# Mutating a minibinder against a pentapeptide repeat protein

The target is a bacterial pentapeptide repeat-containing protein.

Target sequence: MVSERSLQRLRELIQRIVEAETDDFFELAKIAGLDPAKDFSTADLSGLDLRSAQLAGANFIATNLSQANLANANLANASFINASLVGATLINVNLNNASLVSADMMGVNLVRAQMLSANFTGANMTKANLNHVDLRRAVLIGCKLDHATLHLASLNHVDLRRSSLTSVDFAGANLYGTNLSNADLRWANLSDANLAGATFEKTLLGGNQGLTREVVADLKRRGAIFES

Starting binder sequence: SLEEKARQVYEMLLSFFKIKSIVDKIEDFEVEYEKDGDKRSYLFYITLKSGVALVVEVVEEDGEEKLRLYRYNEEKKTRFLLWEVDIS

Backbone model:
């Protein structure tokens, strides 16, 4: 026999869900007493509509969020270590101080995201749309950004050491003080990018757009290696 | 038995859905039985007029019996666990 206490608890949960008259995933999770800091790791949340969700500090370690819609969500301080965000929509998100270490973010849409001091070490952002993002002081060591767009992005003081940036579009991006040591920037578009104070020690370049002969000479003095 | 526990849950849900403030918000209610190897489940699909889909599961697996509530996404055929209790 199922205990009366268990039946009563189930009935109370369903009643609260029915009476809430909402289809918002996180409102319903709160009714069930789920803790975002612990309860979403390893979960399959793929394809969910999570727009405008208030998820600061949430634990998404190893979570499947592929194709999820997180537009306008607050994800400050959240963890996405080893998560899948493949093809997810993250337009206008707050990811300040979030950890995305080793996340798979291929093809993600991060347009206008705030990612101040976020950690993307080893993340795959191949073909991501990062136009107009704020990445100031972020860590992107060893990340993959091949074929990504970062048009007009703010990358001041970003750590991009050992990153793969082939064919990346940095048009109009602010790379002031960015560390590009040992990064691969072949075929990147650097038109109108601010390269002042950026570090290019052993940075691989070649086939680039937007570099004058004077700028090329300067980057070589900073230690860049130009392939033909 | 698992069948008796499922009947308890079924009767509770039917009684609950007859409450006046609740009945007007229920769109559909269906029951299924599934067996997959050593796992046996009675599944109670509840669709609300709001568009929310829930599943209640009475399950036996690996010698344990549990009562579960899920949020169900009909388009993706995915279930997200909201709550569970051991009913062995």
């Amino acid at each position: 026999m199922v205990s009366e206490r268990s039946l009563q608890r189930l009935r109370e949960l369903i009643q609260r869900i029915v009476e809430a008259e909402t289809d918002d995933f996180f409102e319903l999770a709160k009714i069930a007493g789920l803790d975002p800091a612990k309860d979403f790791s390893t979960a399959d949340l793929s394809g969910l509509d999570l727009r405008s969700a208030q998820l600061a500090g949430a634990n998404f370690i190893a979570t499947n969020l592929s194709q999820a819609n997180l537009a306008n969500a607050n994800l400050a301080n959240a963890s996405f270590i080893n998560a899948s965000l493949v093809g997810a929509t993250l337009i206008n998100v707050n990811l300040n101080n979030a950890s995305l270490v080793s996340a798979d973010m291929m093809g993600v849409n991060l347009v206008r995201a705030q990612m101040l001091s976020a950690n993307f070490t080893g993340a795959n952002m191949t073909k991501a749309n990062l136009n107009h993002v704020d990445l100031r002081r972020a860590v992107l060591i060893g990340c993959k950004l091949d074929h990504a767009t970062l048009h007009l992005a703010s990358l001041n003081h970003v750590d991009l050491r050992r990153s793969s940036l082939t064919s990346v579009d940095f048009a109009g991006a602010n790379l002031y003080g960015t560390n590009l040591s040992n990064a691969d920037l072949r075929w990147a578009n650097l038109s109108d990018a601010n390269l002042a104070g950026a570090t290019f020690e052993k940075t691989l370049l070649g086939g680039n757009q937007g570099l004058t002969r004077e700028v090329v000479a300067d980057l070589k003095r900073r230690g860049a290696i130009f392939e033909s | 038995s698992l069948e008796e526990k499922a009947r308890q849950v079924y009767e509770m849900l039917l009684s609950f859905f007859k409450i006046k403030s609740i009945v007007d918000k229920i769109e559909d209610f269906e029951v299924e039985y599934e067996k997959d190897g050593d796992k046996r489940s009675y599944l109670f699909y509840i669709t609300l007029k709001s568009g929310v889909a829930l599943v209640v599961e009475v399950v036996e697996e690996d010698g344990e019996e549990k009562l579960r509530l899920y949020r169900y996404n009909e388009e993706k055929k995915t279930r997200f666990l909201l709550w569970e209790v051991d009913i062995s």

Every structure and outcome here reflects a computed picture of the interface, not an experimental measurement.

## Round 1

Does L54M+V56A+N73H+K76E do anything to predicted binding at all? Yes, it weakens it, so the starting design remains the parent sequence, the best so far.

Binder M54 still meets target I17, but the shorter A56 loses target L10, and H73 loses a faint contact with target L48. E76 grazes target G47, as lysine did. Thinner hydrophobic packing may be responsible, though no mutation is tested alone.

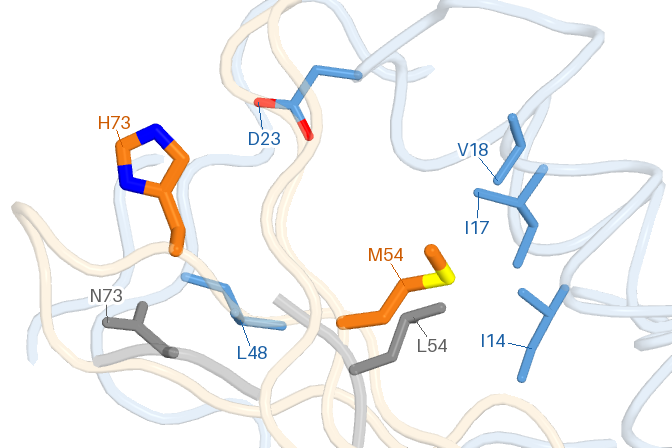
L54M and N73H near target I17 and L48, with old side chains gray, new ones orange and target residues blue. The close-ups each come from a single predicted structure, whose polar contacts are dashed; the text follows the consensus of the predictions, so the two can differ.

## Round 2

Would L54K tighten or loosen the modelled grip on the target? Loosen it, by a lot.

In the parent sequence, L54 on strand 3 rests against target I17. With lysine there, no reliable complex is predicted, probably because burying a charge against a hydrophobic surface is costly.

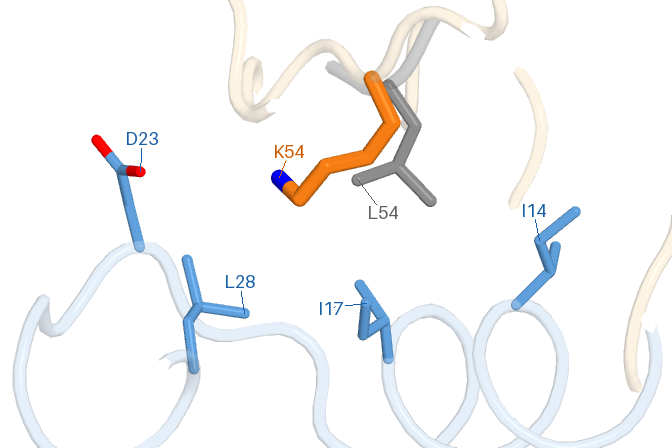
L54K with target I14, I17, D23 and L28.

## Round 3

Weaker or stronger in the prediction: the binder with L67M+L69F+K76R+L81D? Weaker.

On the parent's strand 4, L67 touches target L10, while L69 covers target L10, L13 and I14. Binder K76 and L81 only skim the target. The variant cannot be placed with confidence, so there are no new contacts to explain the loss.

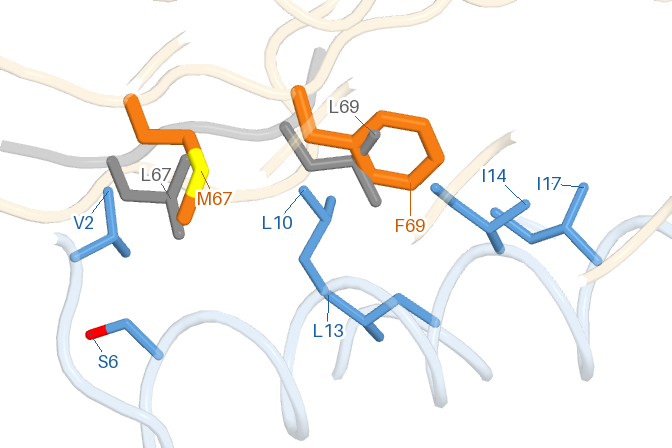
L69F and L67M with target L10, L13 and I14.

## Round 4

How is K5Y+M12V+I22V+F80V predicted to fare compared with the parent sequence? It fares far worse.

In the parent, K5 meets target M1 and V2, M12 meets target L10 and R11, and I22 meets target V18. Binder F80 lies against target F25, L34, F40, A43 and L45. Changing them together leaves no dependable bound structure, and no single mutation can be blamed.

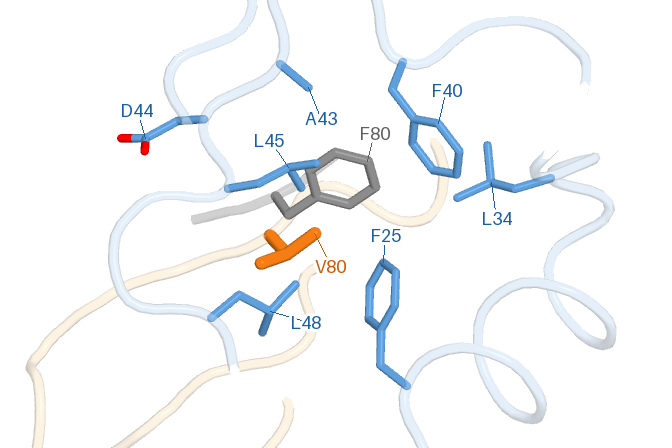
F80V with target F25, L34, F40, A43 and L45.

## Round 5

Does K76T+L82F change computed binding? Yes, it strengthens it, and this variant becomes the parent sequence.

On binder strand 5, L82 reached only target A32, whereas F82 also reaches I17, L28, A29 and L34. The binder's loop position 76 stays peripheral, brushing target D44 instead of G47. The ring plausibly fills a hydrophobic patch in this parent, although its effect cannot be separated from that of K76T.

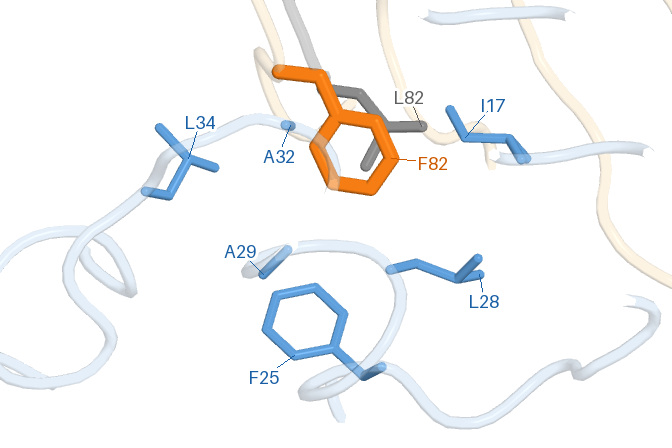
L82F with target I17, L28, A29, A32 and L34.

## Round 6

Would R71Y be expected to tighten or loosen the binder's hold? Tighten it, and the mutation joins the parent sequence.

R71, on binder strand 4, touched target L28 and hydrogen-bonded to the backbone of target D23. Tyrosine gives up that bond but lies against target F25, L28 and L48, while binder F82 also gains target F25. This largely nonpolar site seems to suit an aromatic ring better than a charged chain.

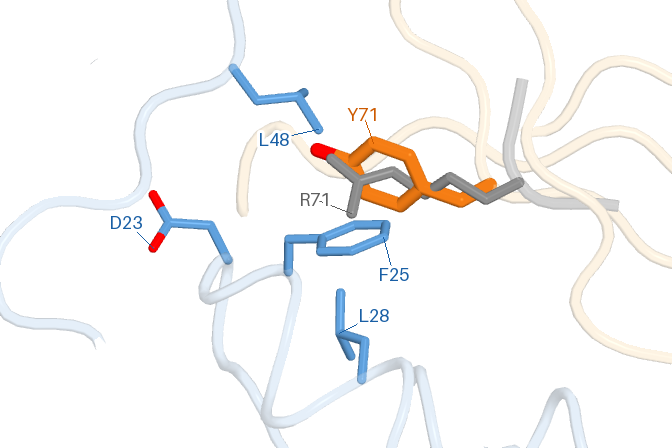
R71Y with target D23, F25, L28 and L48.

## Round 7

Is predicted binding weaker or stronger with F16L? Neither, so the parent sequence keeps F16.

On binder helix 1, leucine meets target R11, I14 and Q15 just as phenylalanine does, and binder I22 picks up target Q15 and E19. The ring appears dispensable here.

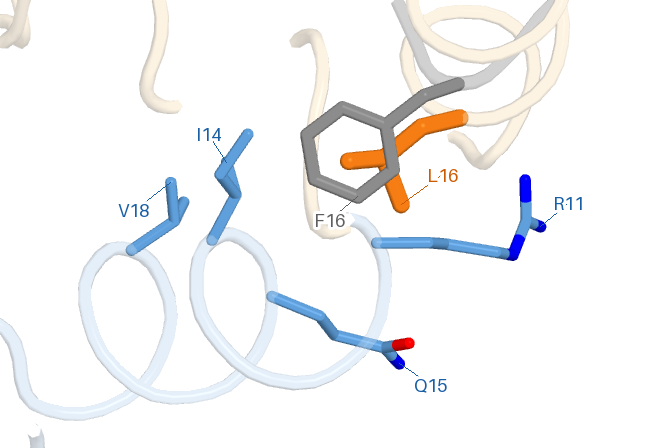
F16L with target R11, I14, Q15 and V18.

## Round 8

How does the modelled K5Q+I22T+L54F+F82Y variant compare with the parent sequence? It does much worse.

No convincing complex emerges. The parent's I22 and L54 touch target V18 and I17 respectively, and its F82 sits among nonpolar target side chains. Added hydroxyls or a bulky ring might fit these places poorly, but K5Q, beside target M1 and V2, could also contribute.

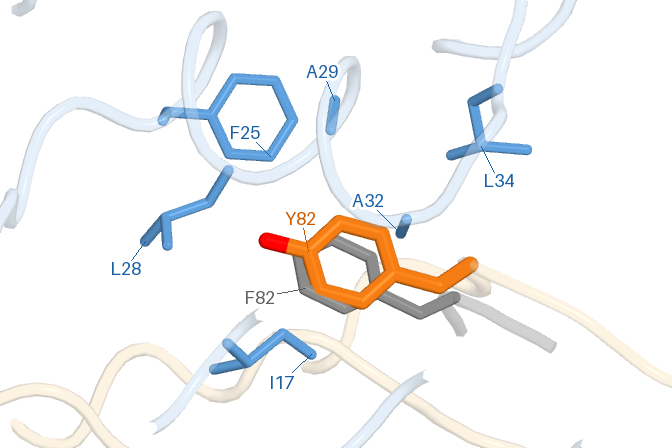
F82Y with target I17, F25, L28, A29, A32 and L34.

## Round 9

Does I46W do anything to predicted binding? Not really, it's about neutral and is not kept.

On binder strand 2, tryptophan turns a glancing contact with target I14 into steady packing. Binder S50 also meets target E21, but binder K25 loses its salt bridge to that residue. The gains and the loss may cancel.

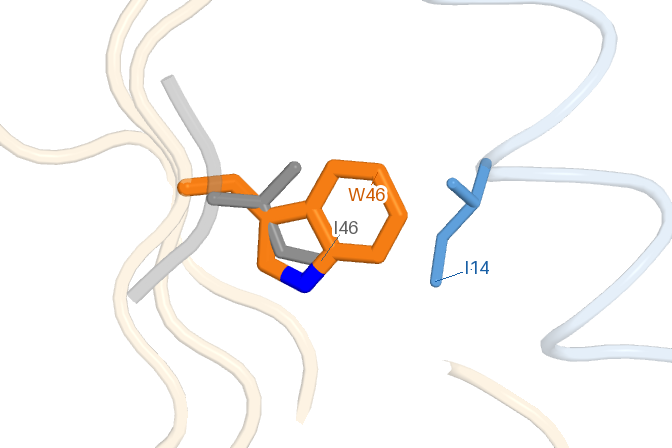
I46W with target I14.

## Round 10

Would L69V tighten or loosen the computed grip? Neither, likely, and L69 stays.

The shorter valine keeps target L13 but no longer reaches L10 or I14. Other binder residues, including L67 and F16, also cover those two, which may explain the tolerance.

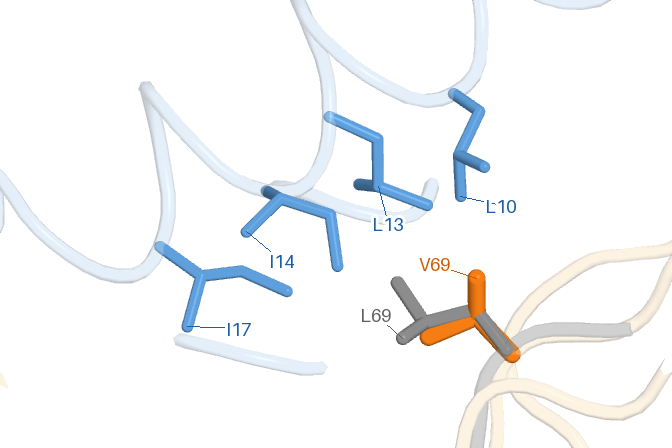
L69V with target L10, L13, I14 and I17.

## Round 11

Weaker or stronger, as modelled: the binder with K5A+I22S+T76K+F82L? Neither, and the parent sequence stands.

Binder A5 only brushes target M1 and V2, S22 loses target V18, and L82 retains just target A29 and A32. In return, the restored K76 settles against target G47. The contacts do not explain why so much lost packing costs so little.

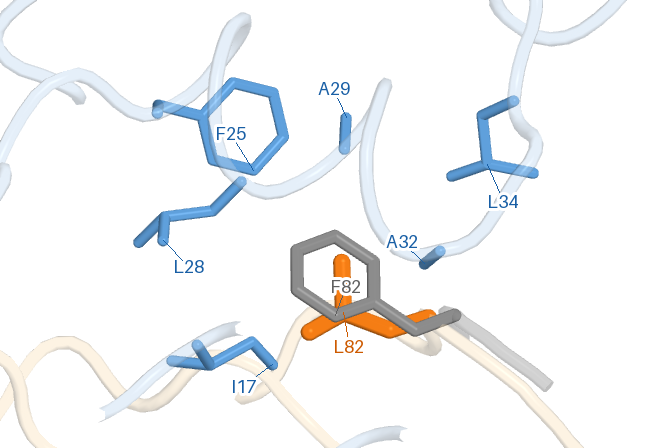
F82L with target I17, F25, L28, A29, A32 and L34.

## Round 12

How is M12W+I22L+V52I+L69H expected to fare relative to the parent sequence? It fares worse.

Contacts actually spread: binder W12 adds target L7, and L22 adds target Q15 and E19. Binder I52 keeps target D23 and L28, and H69 keeps target L10, L13 and I14. A polar histidine against those hydrophobic residues is one possible cause, and crowding by the tryptophan is another.

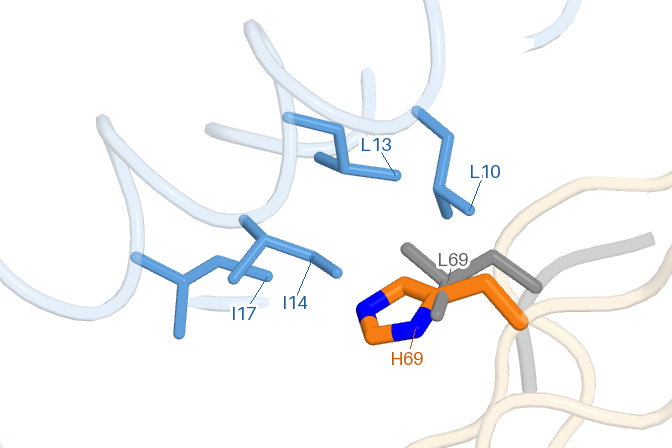
L69H with target L10, L13, I14 and I17.

## Round 13

Does K5M+F16W+N73Y+V85Y affect predicted binding? Yes, it weakens it.

Binder M5 keeps target M1 and V2, W16 adds target V18, and Y85 rests on target S6. Y73 spreads over target G47, L48 and D49 but forfeits asparagine's hydrogen bond to the target's S46 backbone. Meanwhile, binder I22 loses target V18, and binder W83 loses target R9. The larger rings may be displacing useful neighbours.

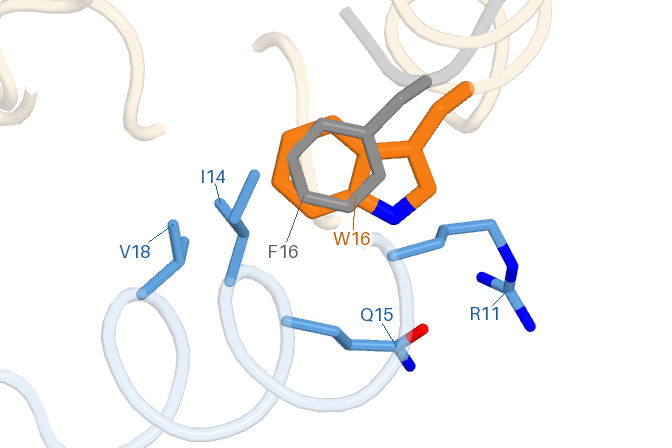
F16W with target R11, I14, Q15 and V18.

## Round 14

Would I22H+Y71K tighten or loosen the predicted hold on the target? Loosen it.

On binder helix 2, H22 touches target Q15 instead of V18. Binder K71 keeps target F25 and L28 but loses L48. This fits the preference for tyrosine over a positive side chain in round 6, though I22H may share the blame.

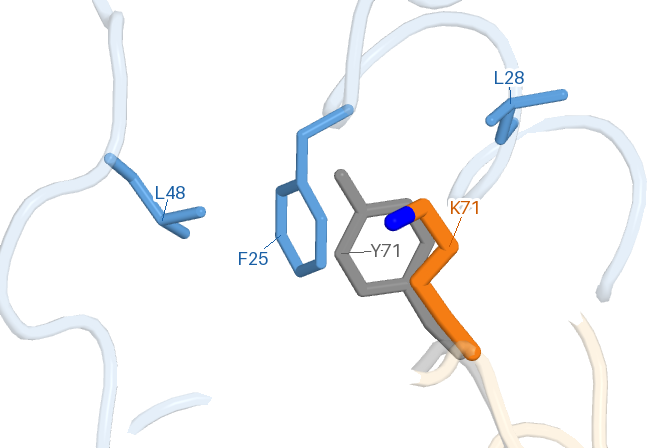
Y71K with target F25, L28 and L48.

## Round 15

Is computed binding weaker or stronger with M12S+F16L+F80V+F82L? Stronger, and all four mutations enter the parent sequence.

On binder helix 1, S12 trades packing against target L10 and R11 for contact with L7 and a hydrogen bond to R11. Binder L16 keeps target R11 and I14, while I22 gains target Q15 and E19. On strand 5, V80 retains only target F25 and L45, and L82 only target A29.

The new hydrogen bond may help, or the smaller side chains may fit better together. F16L alone was neutral, and F80V belonged to a much poorer variant in round 4, so the surrounding mutations appear to matter.

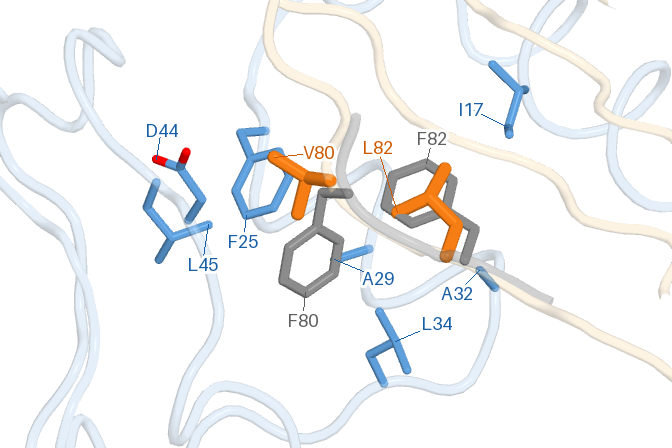
F82L and F80V with target F25, A29 and L45.

## Round 16

How does K66W fare in the prediction compared with the parent sequence? About equally, so it is not kept.

Neither lysine nor tryptophan at this strand 4 position makes lasting contact with the target, which probably explains the indifference.

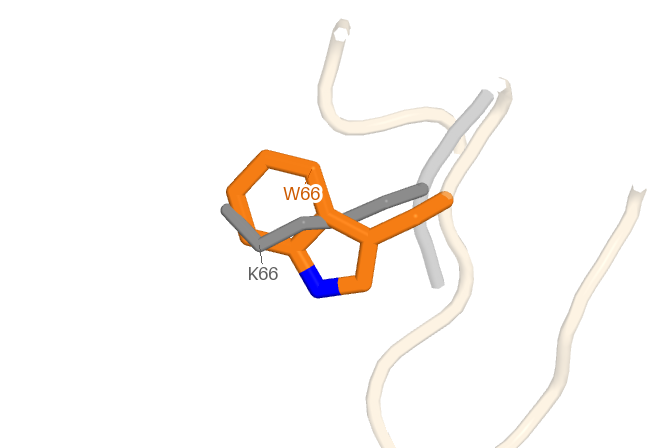
K66W on the binder, with no target residue near enough to be drawn.

## The final design

The best design is the round 15 variant, predicted to be far better than the start. It carries M12S+F16L+R71Y+K76T+F80V, with position 82 back at its original leucine.

Final binder sequence: SLEEKARQVYESLLSLFKIKSIVDKIEDFEVEYEKDGDKRSYLFYITLKSGVALVVEVVEEDGEEKLRLYYYNEETKTRVLLWEVDIS

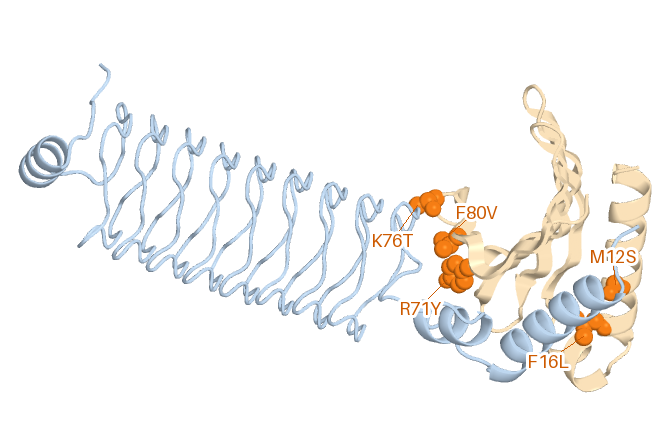
The whole final complex, with the target pale blue, the binder pale orange and side chains that differ from the start as orange spheres.

## What this target wants from a binder

The predictions favor aliphatic side chains along the target's helical stripe of L10, L13, I14, I17 and V18. Binder L16, I22, L48, L54, V56, L67 and L69 supply them, helped by the aromatic W83. Leucine is the safest choice at 54, where every variant with a replacement fares worse, while 69 tolerates valine.

Against target F25, L28 and L48, they favor tyrosine at binder position 71, the only gain traced to a single mutation. Nearby, modest hydrophobic residues at 80 and 82 suffice, at least alongside binder S12 and L16.

Polar partners complete the modelled interface: binder S12 with target R11, K25 with target E21, and Q8 and N73 with the target backbone at V2 and S46 respectively.

Above all, the predictions argue against lysine at binder position 54. They also disfavor a positive side chain at 71 and, less certainly, histidine at 69, tyrosine at 82 and tryptophan at 12 or 16, which appear only in combinations. Bulk for its own sake is best avoided, since broader contact does not reliably improve predicted binding.